A phenylalanine on the C-terminal tail of this archaeal PIN domain-containing protein offered a binder an aromatic ring, alongside a partly hydrophobic helix and a strand bearing a lysine.

The target sequence was: MEEILYDTNILIDLLKQNTENIKGYTTALNIVEYPKILKIKQLNIIYPTPRDYKTAITISKNLYKKGKPVPAIDIITAAIAINRKLTLLTKNIHFKYIKEVEEKLQLKLIKHSFSIKPS

The starting nanobody, numbered sequentially rather than by an antibody scheme, was: QVQLVESGGGLVQAGGSLRLSCAASGYISPLFNMGWYRQAPGKERELVAGISSIDLKTYYADSVKGRFTISRDNAKNTVYLQMNSLKPEDTAVYYCAAISIITEEPDYWGQGTQVTVSS

Co-folded model of the target and the binder:
């Protein structure tokens, strides 16, 4: 639960609220995409490894078999999450397609609606 | 460890207003949405209003839409429920909760505050 990989769109929203006390992980790729993420000093930055790219290639092959190609940066992000057993928190629906071909991805996709399980 | 403390309940005539406050005594991760539940005698606890910690989007039960407003003050670590146009059927114990974004389950509850609406 506390082992979260934050995607860029989540971090943008948190920064809009001046929420800089956030623990967990992000990737160097997300920081390239939105450098203001560096304001969040407590985040651990993951750099992709050759194993991450190997995992990403496998995922990409399976996505092509399903006719659902996804941008490479999203596939690499998912590979990082899988290889480190992190829960990926994101608004980006492309990760739903990745989850369909790689069930090991621990994904929390944030939507419009506020969703709560019954007590 | 987080403690949630509600205040602002009381007795009010129908058509009146009350403002509930929920103060958190410790760190609440942005991985928790905040919500107000209520429980009338003999009924199950129900979600009345919620607010996302990530993007501040809100949820309202149909029975309170247009009458209740949830808001959050991050500087004070406090969540509010403004209740206008109160009806006798709003009579209940109101509980503040911190709801895990990951599990969608309430992990932390306040003690509750009684709201009684007389006709």
């Amino acid at each position: 639960m506390e082992e979260i990989l934050y995607d860029t769109n989540i971090l943008i929203d948190l920064l809009k609220q001046n929420t800089e006390n956030i623990k967990g992980y992000t990737t160097a790729l997300n920081i390239v995409e939105y450098p203001k993420i560096l304001k969040i000093k407590q985040l651990n930055i993951i750099y992709p490894t050759p194993r991450d790219y190997k995992t990403a290639i496998t995922i990409s092959k399976n996505l092509y078999k399903k006719g659902k190609p996804v941008p490479a940066i999203d596939i690499i992000t998912a590979a990082i999450a899988i290889n480190r057993k992190l829960t990926l928190l994101t608004k980006n629906i492309h990760f739903k397609y990745i989850k369909e071909v790689e069930e090991k991805l621990q994904l929390k996709l944030i939507k419009h609606s506020f969703s709560i399980k019954p007590s | 460890q987080v403690q949630l403390v509600e205040s602002g309940g009381g007795l009010v005539q129908a058509g009146g207003s009350l403002r509930l406050s929920c103060a958190a005594s410790g760190y609440i991760s942005p991985l928790f949405n905040m919500g107000w539940y209520r429980q009338a005698p003999g009924k199950e606890r129900e979600l009345v209003a919620g607010i996302s910690s990530i993007d501040l989007k809100t949820y309202y039960a149909d029975s309170v839409k247009g009458r209740f407003t949830i808001s959050r003050d991050n500087a004070k670590n406090t969540v509010y429920l403004q209740m206008n146009s109160l009806k006798p059927e709003d009579t209940a114990v109101y509980y503040c909760a911190a709801i895990s974004i990951i599990t969608e389950e309430p992990d932390y509850w306040g003690q509750g505050t009684q709201v009684t609406v007389s006709s």

Every structure and binding outcome described here was computed, not measured.

The first variant, S29Q+E105R, altered binder Ser29, which had no stable partner, and Glu105, which rested against target Lys117. It ranked better than the start and became the baseline. Gln29 reached target Thr19 while Arg105 made no lasting contact, suggesting a benefit from the longer CDR1 side chain, although neither edit was isolated.

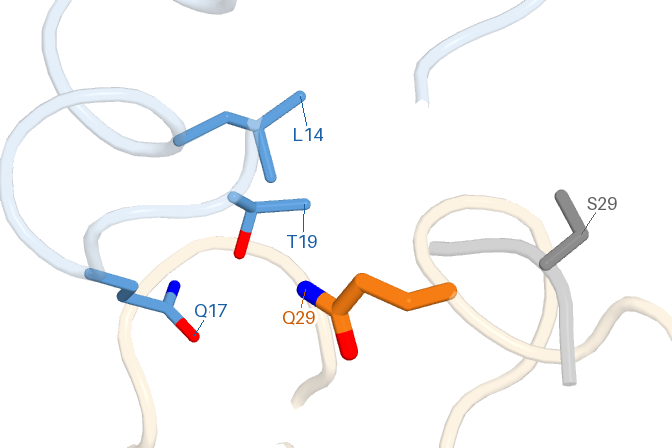
S29Q near target Gln17 and Thr19, with the old side chain gray, the new one orange and target residues blue. Throughout, dashed lines are the polar contacts of just the one model drawn; the text follows the consensus of the predictions, so the two can differ.

L31Y+I54F replaced Leu31, which grazed target Ile4 and Tyr6, and Ile54, which lay against Ile10 and Asp13 of the target helix. Predicted binding was far worse. No reliable pose emerged, perhaps because the rings were too bulky.

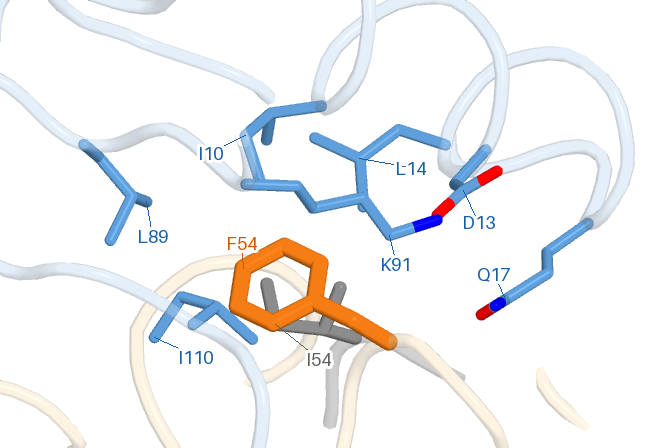
I54F beside target Ile10, Asp13 and Leu14.

In Y27F+T58D+E104Q, the original Tyr27 hydrogen-bonded to the backbone of target Lys23, Thr58 had no partner, and Glu104 formed a salt bridge with target Lys108. The variant ranked far worse and could not be placed confidently. Neutralizing the salt bridge was one plausible cause.

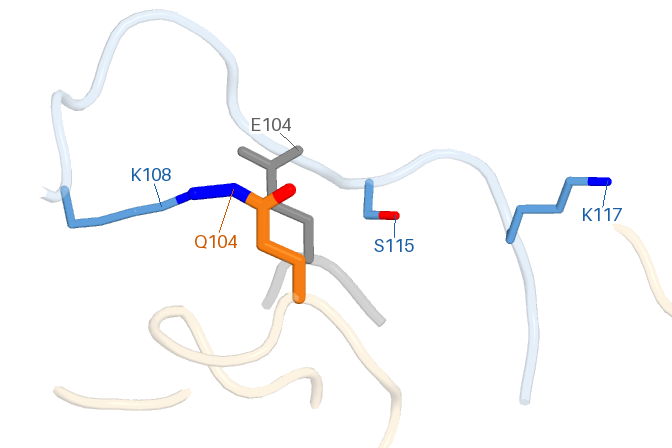
E104Q with target Lys108, Ser115 and Lys117.

S52Y enlarged a CDR2 serine that only brushed target Phe114. This single edit was expected to help and entered the baseline. Tyr52 lay against target Ser113 and Phe114 and hydrogen-bonded to their backbone, apparently spanning a gap too wide for serine.

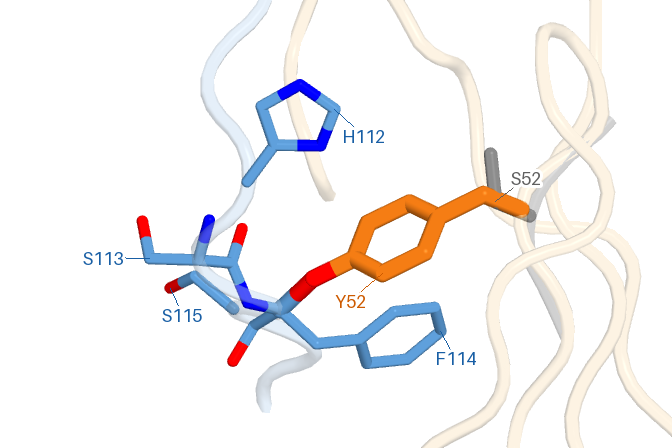
S52Y beside target residues His112 to Ser115.

Q29S+Y52S restored two serines, replacing Gln29, then hydrogen-bonded to target Gln17, and Tyr52 on the target's tail. The result was a poorer predicted binder. Ser29 held nothing and Ser52 scarcely reached target Phe114, consistent with a need for longer side chains.

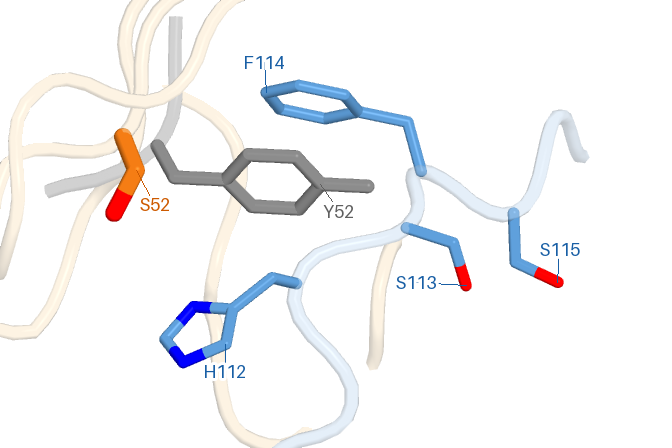
Y52S beside target Ser113 and Phe114.

Y27W+S53Y+E104L changed residues that engaged, respectively, the target's Asn21 and Lys23, its Gln17, and its Lys108. It ranked far worse. Without a dependable pose, crowding by the new rings could not be distinguished from loss of the charge pair.

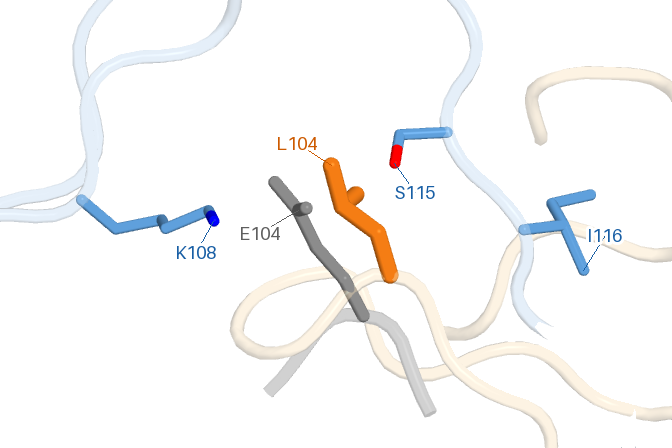
E104L, overlaid on the earlier design's pose, near target Lys108.

D55N+I99F edited Asp55, which hydrogen-bonded to target His112 but sat near the like-charged Asp13, and Ile99, which touched target Ile116. The pair was expected to hurt greatly, and its placement was uncertain. Any relief of repulsion was seemingly outweighed, possibly by the bulk of Phe99.

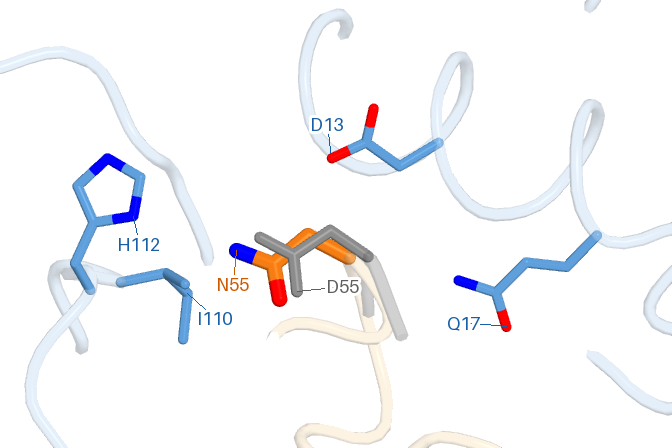
D55N near target Asp13 and His112.

Y27G+P106G removed the tyrosine bonded to the backbone of target Asn21 and Lys23, and a CDR3 proline that skimmed target Lys117. This variant was predicted to bind far worse. Gly27 lost contact and Gly106 only grazed the tail; the glycines may also have loosened both binder loops.

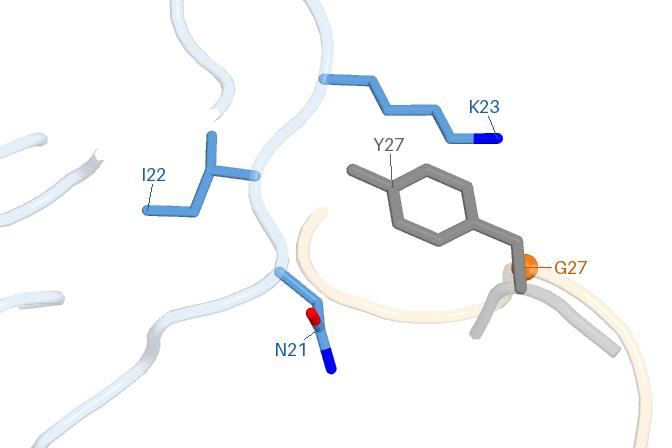
Y27G beside target Asn21, Ile22 and Lys23.

L56Q+I99M exchanged Leu56, against target Gln17, and Ile99, against target Ile116. It ranked worse. Gln56 kept its partner but Met99 did not, hinting that the branched isoleucine fitted the tail more closely.

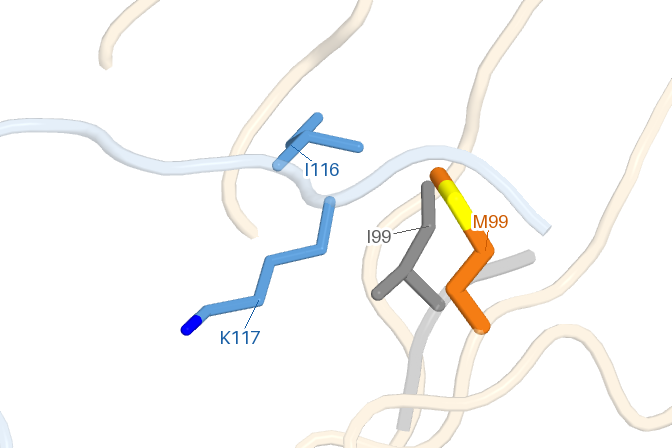
I99M near target Ile116 and Lys117.

Q29S+K57G+E104D shortened three side chains that bonded to target Gln17, His112 and Lys108, respectively. A much poorer predicted binder resulted. Asp104 preserved the salt bridge, whereas Ser29 and Gly57 gave up their hydrogen bonds, making those losses the likelier explanation.

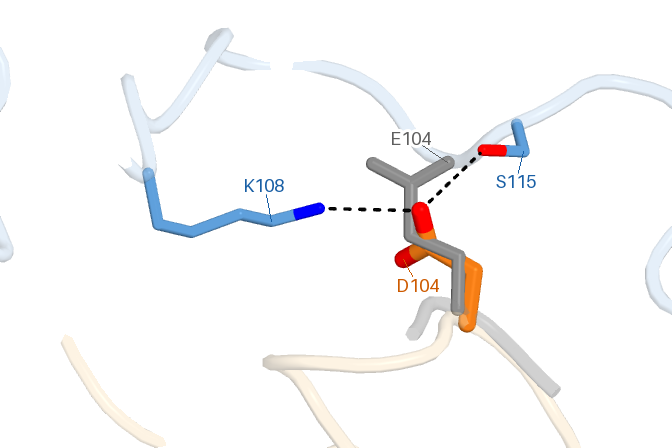
E104D with target Lys108 and Ser115.

P30V replaced a CDR1 proline nestled among target Tyr6, Leu14 and Ile22. On its own, it ranked far worse. Valine kept the first two contacts but lost Ile22, and binder Tyr27 and Gln29 each lost a hydrogen bond, so proline's rigid ring probably organized the loop.

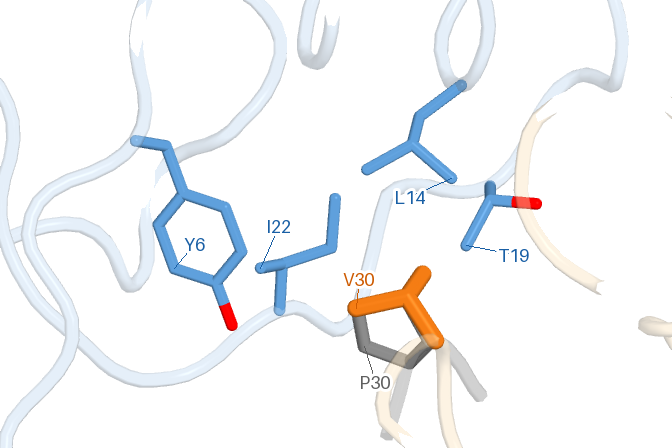
P30V among target Tyr6, Leu14 and Ile22.

G50F+Y52F+I102T altered Gly50, barely within reach of target Phe114; Tyr52, bonded to the tail backbone; and Ile102, against target Ile4 and Lys108. The combination was expected to hurt. Both phenylalanines settled on target Ile116, and Thr102 turned to target Glu2. Lost hydrogen bonds to the tail and to Lys108 may have outweighed these gains.

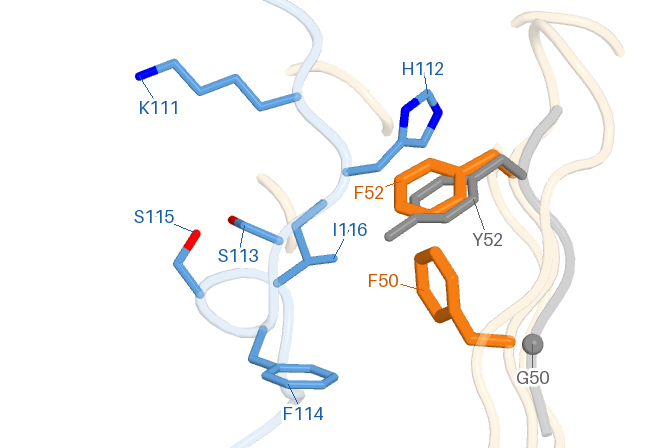
Y52F and G50F along target residues Lys111 to Ile116.

P30R put a long, charged side chain in place of the proline contacting target Tyr6, Leu14 and Ile22. It was predicted to bind worse. Arg30 retained Leu14 and Ile22 and hydrogen-bonded to target Gln17 and Thr19, perhaps partly offsetting the missing ring as valine could not.

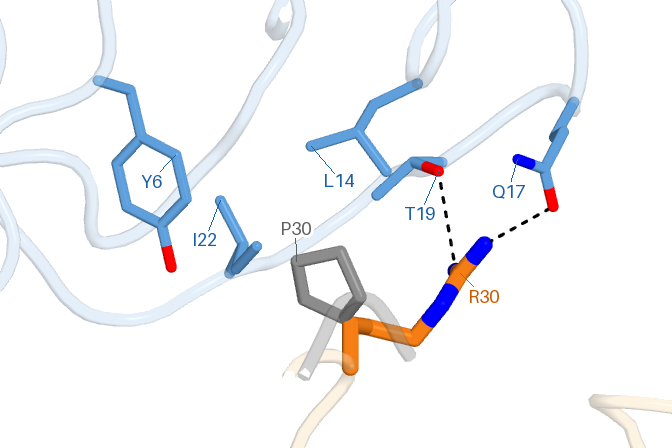
P30R with target Leu14, Gln17, Thr19 and Ile22.

Y27T+I51V trimmed Tyr27, bonded to target Asn21 and Lys23, and Ile51, in marginal contact with target Phe114. The ranking hardly moved, and the baseline was retained. Val51 remained marginal and Thr27 had no stable partner. Tyrosine's contacts thus seemed dispensable, pointing to glycine flexibility or companion edits in the earlier variants at position 27.

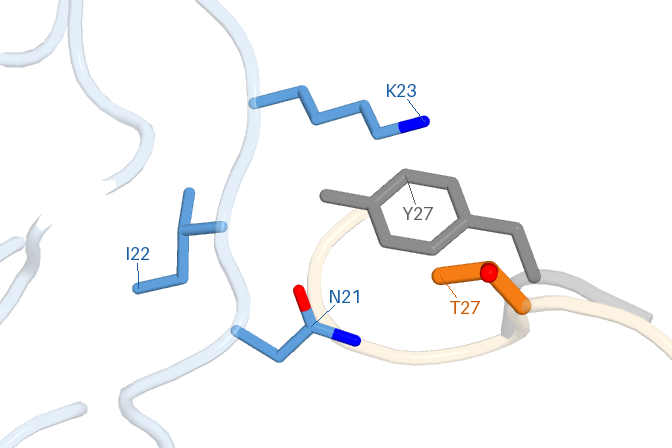
Y27T beside target Asn21 and Lys23.

L31W+Y52V+I54F changed Leu31, then touching target Met1, Tyr52 on the target's tail, and Ile54 on its helix. It ranked far worse, with no trustworthy pose. Both variants combining Phe54 with an aromatic residue 31 had fared alike, suggesting crowding, though this one also lacked Tyr52.

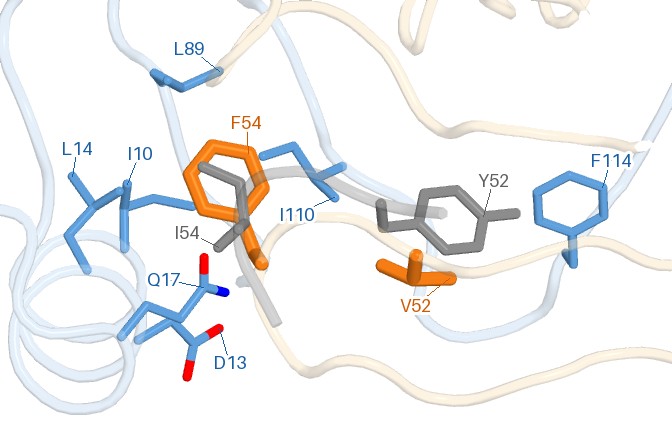
I54F and Y52V with target Ile10, Leu14 and Phe114.

D55H+I99L+I102Y replaced the binder's partners for target His112, for Ile116, and for Ile4 and Lys108, respectively. The variant was a far poorer predicted binder. Its pose was unresolved, so contacts could not explain the result.

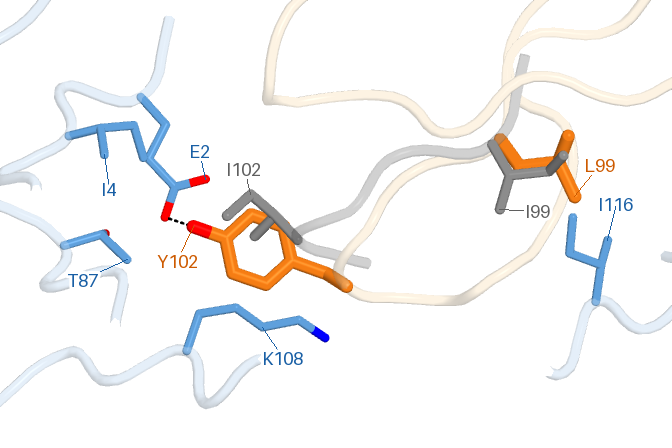
I102Y and I99L near target Ile4, Lys108 and Ile116.

G50M+Y59N+I102M edited Gly50, which grazed target Phe114, Tyr59, which leaned on that ring, and Ile102, beside target Ile4 and Lys108. It ranked better and became the baseline. Met50 and Asn59 both contacted Phe114, while Met102 met target Thr87 and kept the backbone hydrogen bond to Lys108. Binder Tyr37 also gained a bond to the backbone of target Ile116. Flexible methionines plausibly filled space without crowding, although no single edit could be credited.

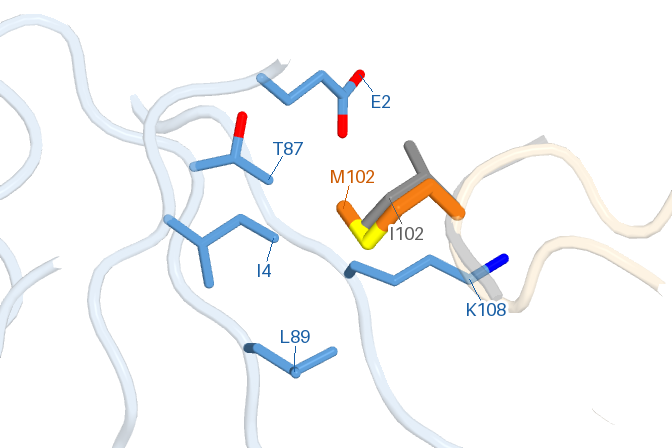
I102M among target Ile4, Thr87 and Lys108.

This design, carrying S29Q+G50M+S52Y+Y59N+I102M+E105R, was the best overall. It ranked far better than the start and had a confidently predicted interface.

Its sequence was: QVQLVESGGGLVQAGGSLRLSCAASGYIQPLFNMGWYRQAPGKERELVAMIYSIDLKTNYADSVKGRFTISRDNAKNTVYLQMNSLKPEDTAVYYCAAISIMTERPDYWGQGTQVTVSS

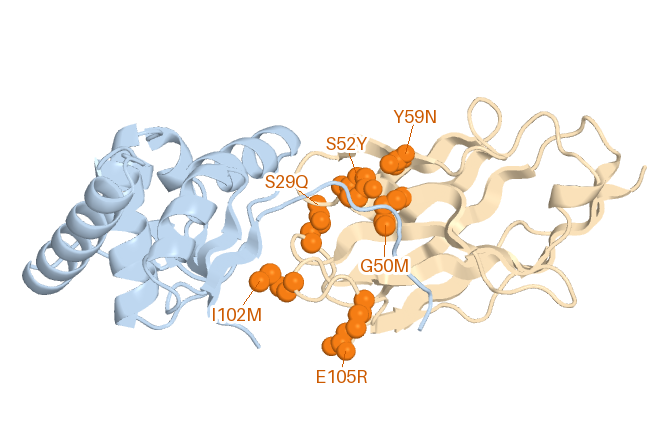
The final complex, with the target pale blue, the binder pale orange and side chains differing from the start as orange spheres.

Overall, the predictions favored a binder that held the target's tail, helix and strands together. At the tail, they favored Tyr52 for backbone hydrogen bonds, with hydrophobic Met50 and Ile99 against target Phe114 and Ile116. At the helix, they favored rigid Pro30, aliphatic Ile54 and a polar Gln29 reaching target Gln17. At the strands, they favored a nonaromatic hydrophobic residue at binder position 102 and an acid at 104 facing target Lys108. Single edits supported only Tyr52 and Pro30; the other preferences were inferred from combinations. The changes to avoid were replacing Pro30 and, less certainly, introducing loop glycines, neutralizing Glu104, or placing aromatic rings at binder positions 31, 53, 54, 99 and 102.